The surface that this minibinder covered was a stretch of β-sheet and its neighboring loops, with aromatic side chains lying among charged ones. It belonged to a DUF3168 domain-containing protein from Maricaulaceae.

The target had this sequence: MSADMALQAGLLAHLAADSGVQALTGDPPRLYDRAPAGAPYPYLSLGRHESRPLDGDDTSLSEHRLTVHVWTRRQAFGELKAITGAVSAALHNAAFSLDGGYRLVLCQIVYTDHFEGADTRSVHGLVRVRALLGT

The binder, 87 residues long, began as: MSLREILASYSEREFSELIREVLKILSKASIEDVREIAAKVFPDEDVASMSDDIIYQMLNMKVAGEDNYYVDDMVKIIEAMKEVLLR

Folding the sequences together gives this model.
Amino acid sequence: MSADMALQAGLLAHLAADSGVQALTGDPPRLYDRAPAGAPYPYLSLGRHESRPLDGDDTSLSEHRLTVHVWTRRQAFGELKAITGAVSAALHNAAFSLDGGYRLVLCQIVYTDHFEGADTRSVHGLVRVRALLGT
Amino acid sequence: MSLREILASYSEREFSELIREVLKILSKASIEDVREIAAKVFPDEDVASMSDDIIYQMLNMKVAGEDNYYVDDMVKIIEAMKEVLLR
């Protein structure tokens, strides 16, 4: 299992189990690696994931940057902000287990923003995450 | 100076403003033009078989996911928009 896959799986599992996220997006929350056609609002999906090694002699570290996308109906901008807030609260300084022999050294929210979509039906939020993984 | 180099020099705030302008332009374009742009941005996808809603979801996600670390996709998006909207 790659570090990228371990972080993705652990992050999705952590968000799915978070009571604040569940209260706003459903139990179970709709969380996708890639959202299917016709996914009902609200839902979360994963965006760009970049990783870079930060190896030392005694420990393998990798730095990860990834984006969690949040989607709501166009008239639900307040709901959108509540959901990005809950995602941020769940992930900022989070400690959760990773598979594949990896450990989460650091998980921080480094940026959030909210946009009206190009379509007439949705508004869209993003939460950018920086994480360090060790072995 | 290339578009890639210009965009890579943007602050996060400047890039966020660019994202908003791109989304606004796409929101005013016809669905036919939006689909043509999507076909250029997602050459490996079967855009012709997708609903309008999925086309917009894919474009919204691709545009808003850009930042000053990942400018290559924004360059592709802007070039596709110019080819379709300014022809």

Every complex here was modeled, and every binding outcome is a prediction rather than a measurement.

In the starting design, the binder's helix 2 ran along the target strand carrying Tyr111, Asp113 and Phe115. Helix 4 lay over the target's Trp71 and its loop around Ala118, while the following loop and helix 5 reached toward the target's Arg128 and Arg48. A script chose the substitutions, making each on the running best, which at first was this design.

The first candidate, M61S in helix 4, left predicted binding about where it was. The methionine had rested against the target's His69 and Trp71, and the much smaller serine reached only Trp71. The His69 contact therefore seemed dispensable, but nothing was gained and methionine stayed.

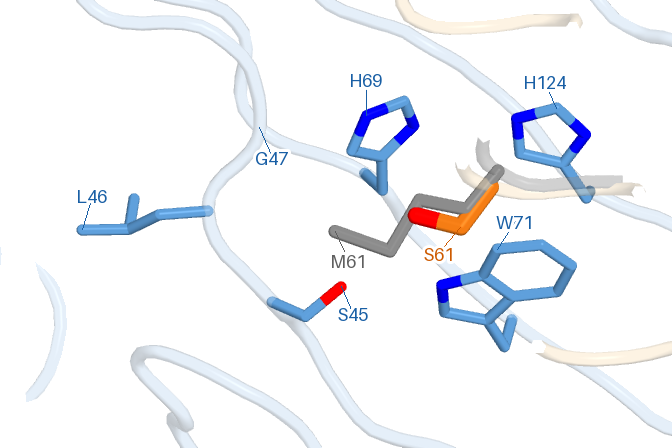
M61S is shown with the old side chain in gray, the new one in orange, and target residues, including His69 and Trp71, in blue. Throughout, dashed lines are the polar contacts of just the one model drawn; some don't hold up in repeat predictions, and the text doesn't count them.

Next door, N60K gave a poorer predicted binder and was dropped. The asparagine had nestled against the target's Trp71, Gly117 and Ala118, hydrogen bonding to Asp119 and the Ala118 backbone. The lysine variant could not be placed reliably, so its contacts were unknown. Plausibly, a short amide fitted this loop better than a long, charged chain.

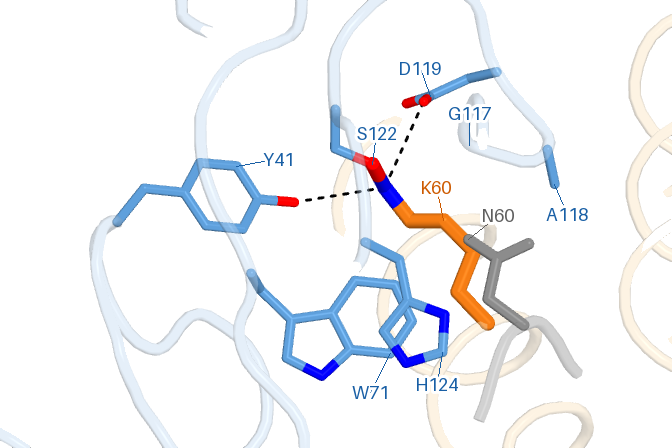
N60K is shown with the target's Trp71, Gly117, Ala118 and Asp119.

M61F put an aromatic ring into helix 4, and the calculation was indifferent. Phenylalanine kept the target's Trp71 and lost His69. The binder shifted, its Glu12 gaining a salt bridge to the target's Arg128 while its Gln57 lost a hydrogen bond to the target's Tyr43. Such exchanges may have canceled out, and the running best stood.

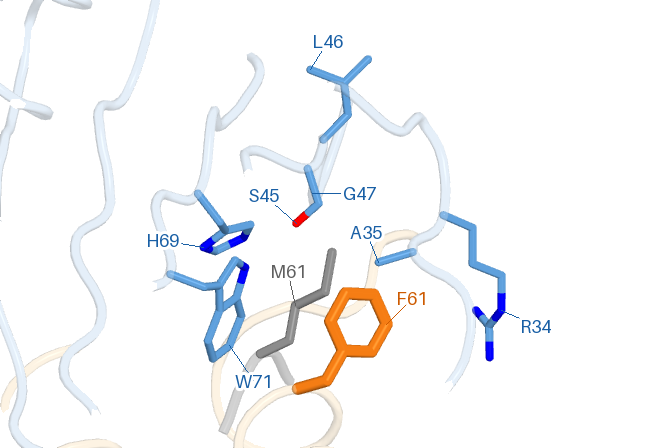
M61F appears beside the target's His69 and Trp71.

In helix 5, Y70F was expected neither to help nor to hurt. The tyrosine had leaned on the target's Arg48, and phenylalanine did the same while also touching Glu50. The hydroxyl apparently mattered little at this stage, and the substitution was not kept.

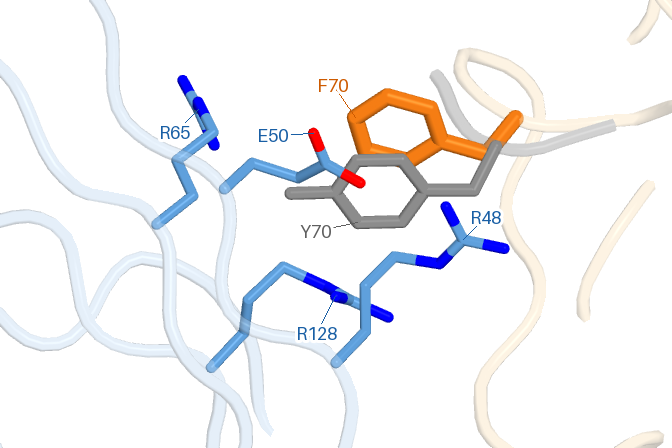
Y70F is drawn with the target's Arg48, Glu50, Arg65 and Arg128.

R20A, in helix 2, made no real difference to the prediction. The arginine had formed a salt bridge with the target's Asp113, hydrogen bonded to the His114 backbone and lain against Phe115. Alanine retained only the Phe115 contact. The contacts did not explain why that loss was tolerated, and arginine remained.

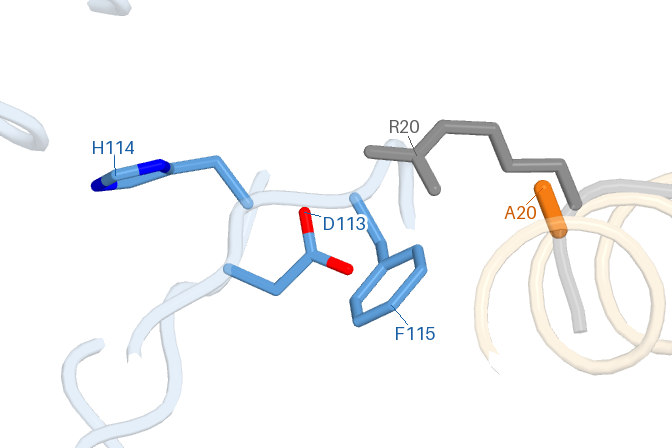
R20A is shown alongside the target's Asp113, His114 and Phe115.

Earlier in the same helix, E12H came out level with the running best. Both glutamate and histidine merely grazed the target's Tyr111, and the binder's Ser16 lost its hydrogen bond to that tyrosine at no evident cost. Glutamate was retained.

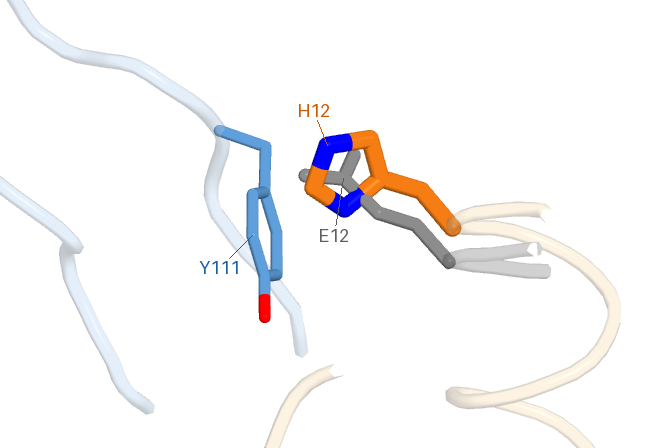
E12H appears with the target's Tyr111.

The candidate carrying M61L was neither a better nor a poorer predicted binder, and was set aside. Leucine held on to the target's Trp71 and exchanged His69 for Ala35. The binder moved, taking its Leu23 and Ala64 off the target's Phe115. With small, aromatic and branched replacements faring alike, binder position 61 looked permissive.

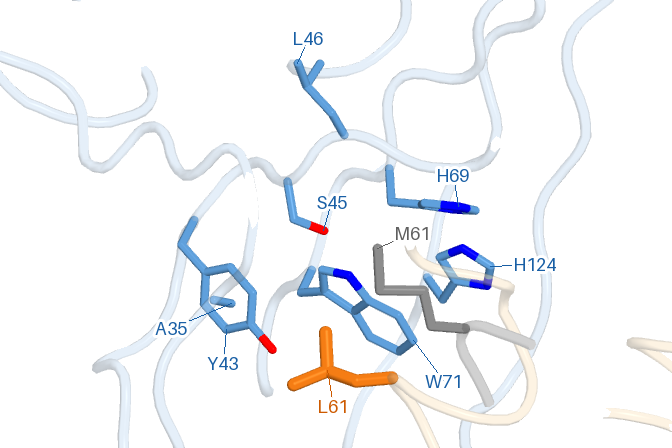
M61L is shown among the target's Ala35, His69 and Trp71.

Q57E, in helix 4, was favored by the calculation. Glutamine had hydrogen bonded to the target's Tyr43 and touched Trp71, whereas glutamate bonded to the backbone of the target's Gly38. The binder also shifted, bringing its Glu12 into a salt bridge with the target's Arg128 and its Ser16 against the target's Tyr111, while some other packing was lost. A carboxylate is a good partner for a backbone NH, though the new placement may have mattered as much. This candidate became the running best.

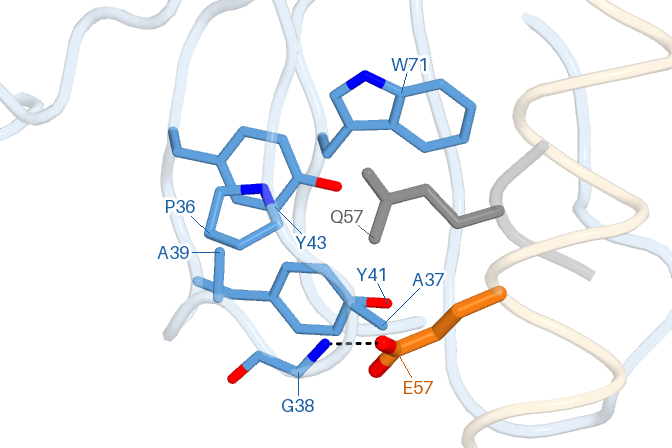
Q57E is drawn with the target's Gly38, Tyr43 and Trp71.

On that background, R13E reversed a charge in helix 2 and produced a better predicted binder. Old and new side chains both lay against the target's Tyr111, so the local contacts offered no explanation. Farther away, the binder's Tyr70 gained a hydrogen bond to the target's Glu50. R13E was carried forward with Q57E.

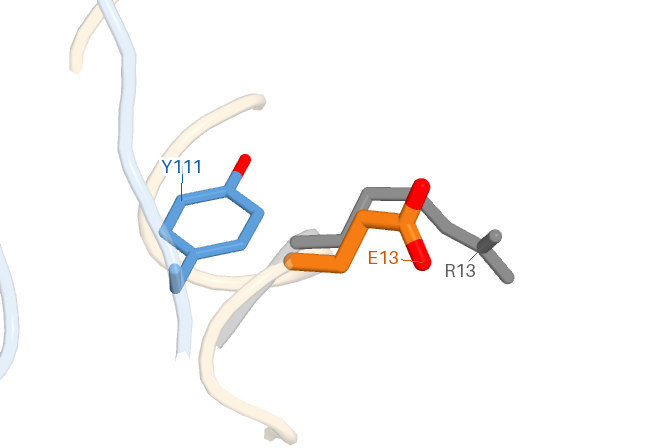
R13E is shown next to the target's Tyr111.

L23K, also in helix 2, was expected to hurt badly. Leucine had sat against the target's Phe115, and with lysine the model found no trustworthy arrangement of the complex. A likely reason was the cost of pressing a charge against a hydrophobic patch. The running best was unchanged.

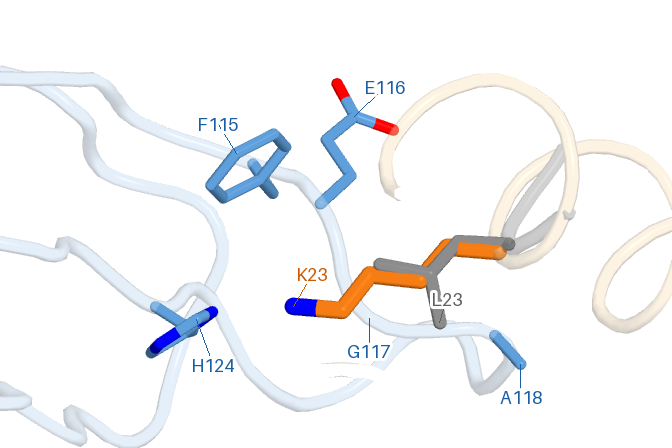
L23K, laid onto the earlier design's pose, is shown with the target's Phe115, Ala118 and His124.

R20K exchanged one positive side chain for another and was strongly disfavored. Lysine preserved the salt bridge to the target's Asp113 and the contact with Phe115, but not the hydrogen bond to the His114 backbone. Elsewhere, the binder's Glu12, Ile54 and Asn60 lost contacts with the target's Arg48, Ala37 and Asp119, respectively. Since alanine had been tolerated in the starting design, the missing backbone bond alone was an incomplete explanation. Arginine stayed.

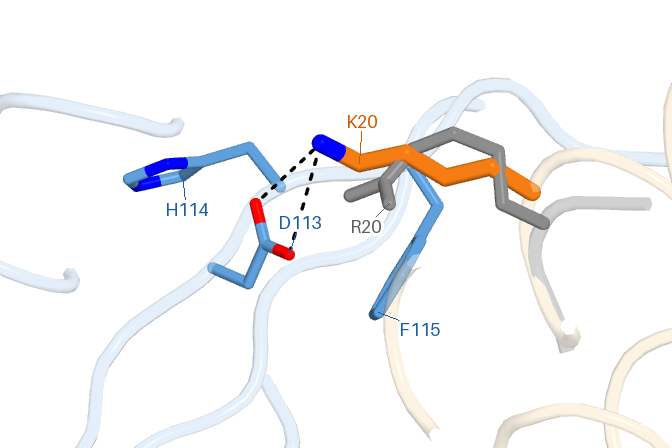
R20K appears beside the target's Asp113, His114 and Phe115.

Farther along helix 2, L26I yielded a poorer predicted binder and was discarded. Leucine had only brushed the target's Ala118, and isoleucine made fuller contact, but the binder's Tyr70 lost its bond to the target's Glu50. These changes gave no clear cause, although β-branched residues generally suit helices less well than leucine does.

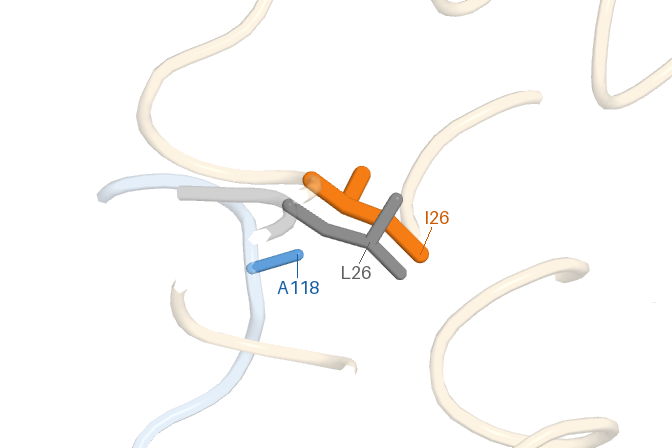
L26I is drawn with the target's Ala118.

With L23Y, the design became a far better predicted binder. Where leucine had touched only the target's Phe115, tyrosine spread across Phe115, Glu116, Gly117 and Ala118 and hydrogen bonded to His124. Its ring probably extended the nonpolar contact that lysine had suited poorly, while its hydroxyl found a polar partner. The binder's Asn60 and Tyr70 gave up hydrogen bonds to the target's Ser122 and Glu50, respectively. L23Y joined Q57E and R13E in the running best.

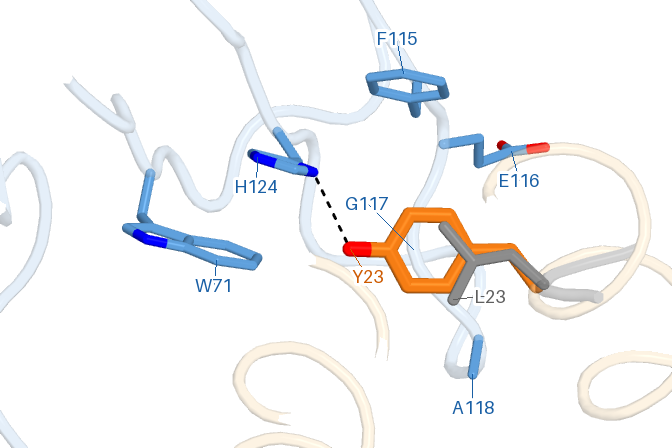
L23Y is shown with the target's Phe115, Glu116, Gly117, Ala118 and His124.

Back in helix 5, Y70R was expected to hurt. By now the tyrosine both rested on the target's Arg48 and hydrogen bonded to it. Arginine kept the packing but set one positive charge beside another, and the binder's Glu12 lost its salt bridge to that same target residue. Repulsion would fit the earlier tolerance of neutral phenylalanine. Tyrosine was kept.

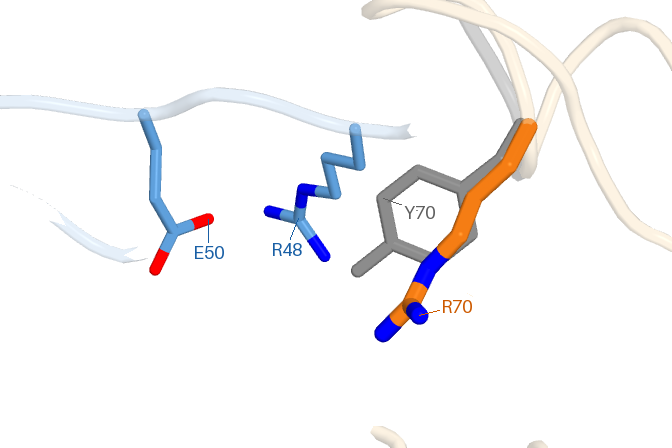
Y70R appears with the target's Arg48 and Glu50.

R20K came up again, now alongside the binder's Tyr23, and gave a much poorer predicted binder. Lysine again kept the target's Asp113 and Phe115 while losing the His114 backbone, and this time Tyr23 lost its bond to the target's His124. Both lysine candidates had thus disturbed contacts elsewhere, which may have contributed. The running best kept its arginine.

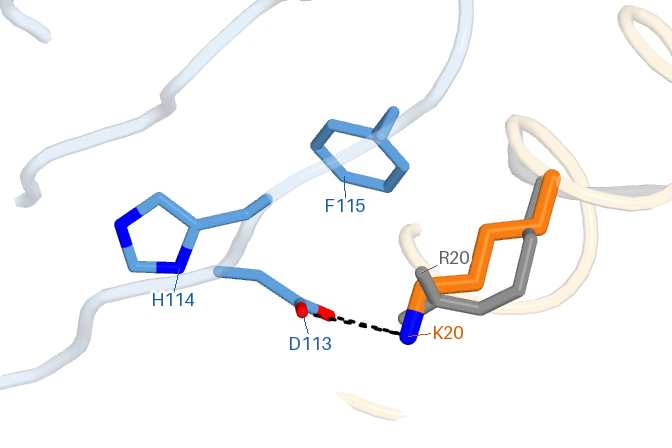
R20K is drawn with the target's Asp113, His114 and Phe115.

The calculation disfavored N60R, in helix 4. Arginine stayed against the target's Trp71 and found hydrogen bonds to Tyr41, Tyr43 and Ser122, but it abandoned the asparagine's bonds to Asp119 and the Ala118 backbone. Together with the lysine result, this suggested that a long, positive side chain could not replace the amide's close fit to the loop. Asparagine remained.

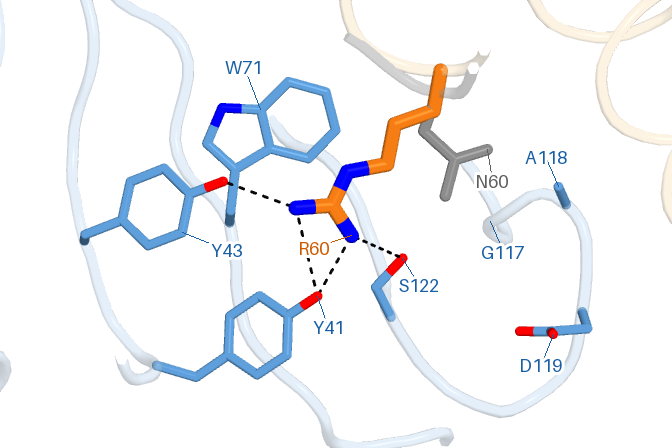
N60R is shown among the target's Tyr41, Tyr43, Trp71, Asp119 and Ser122.

E66V, in the loop after helix 4, was expected to hurt a great deal. Glutamate had formed a salt bridge with the target's Arg34. Valine instead touched the target's His69 and made a backbone-to-backbone hydrogen bond with Arg48. Meanwhile, the binder's Asn60 and Gly65 lost hydrogen bonds to the target's Asp119 and His69, respectively. The charge pair may have helped hold the binder's loop in place, and valine was not adopted.

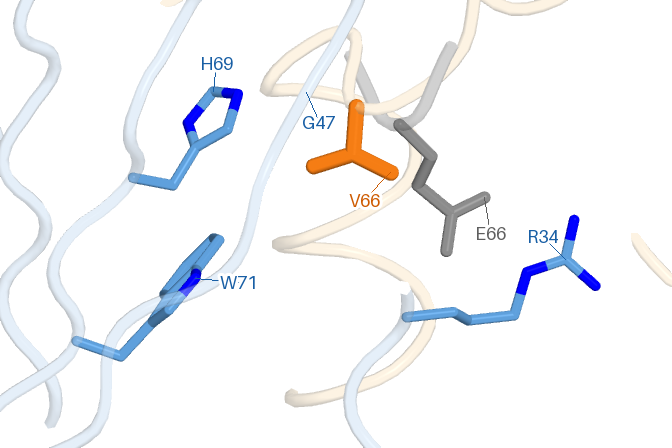
E66V appears with the target's Arg34, Gly47, His69 and Trp71.

E13K restored a positive charge in helix 2, with essentially no change in predicted binding. Lysine lay against the target's Tyr111 as glutamate had, while the binder's Ser16 lost its hydrogen bond there. This argued against charge alone as the reason for the earlier gain from R13E. Glutamate stayed.

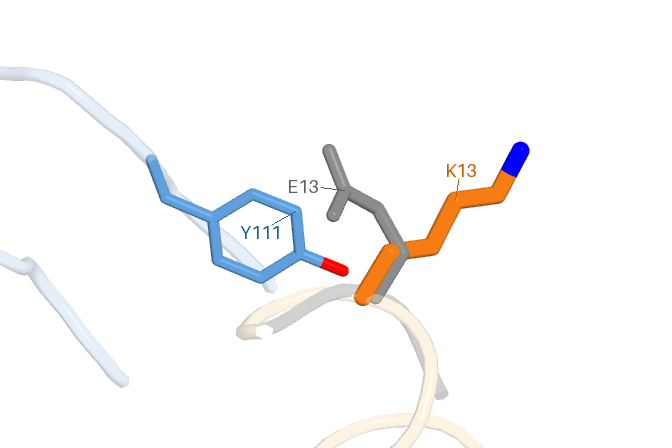
E13K is shown beside the target's Tyr111.

The best design overall combined R13E, L23Y and Q57E. It was a far better predicted binder than the start, and its interface was modeled with confidence.

Its sequence was: MSLREILASYSEEEFSELIREVYKILSKASIEDVREIAAKVFPDEDVASMSDDIIYEMLNMKVAGEDNYYVDDMVKIIEAMKEVLLR

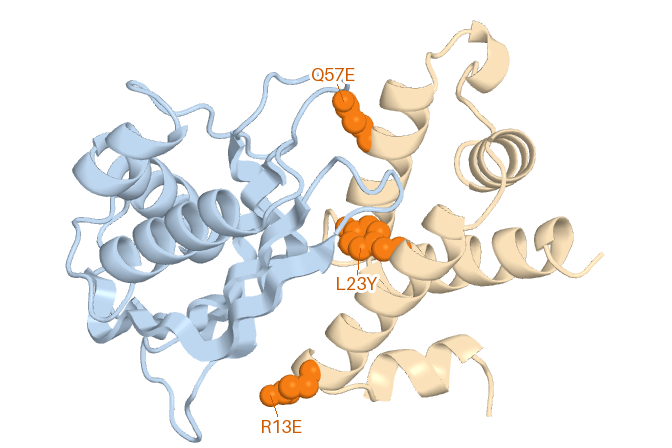
The whole final complex is shown with the target in pale blue, the binder in pale orange, and the side chains changed by R13E, L23Y and Q57E as orange spheres.

So what did this target want from a binder? Along helix 2, the predictions favored broad coverage of the target's Phe115 and the adjoining loop, best supplied by tyrosine at binder position 23 with its hydrogen bond to the target's His124. At binder position 20, facing the target's Asp113 and His114, they strongly preferred arginine to lysine, although alanine was tolerated in the starting design. Glutamate was favored over arginine at binder position 13, but lysine later did about as well.

In helix 4 and the loop beyond, the predictions favored a short amide at binder position 60, bonded to the target's Ala118 and Asp119, and glutamates at positions 57 and 66. In the final model, the binder's Glu57 reached the target's Gly38 backbone and Arg73, and its Glu66 paired with the target's Arg34. Binder position 61 accepted varied side chains, and position 70 accepted either aromatic ring tried. The binder choices to avoid, by these predictions, were lysine at 20 or 23, isoleucine at 26, a long positive side chain at 60, valine in place of the acid at 66, and arginine at 70 beside the target's Arg48.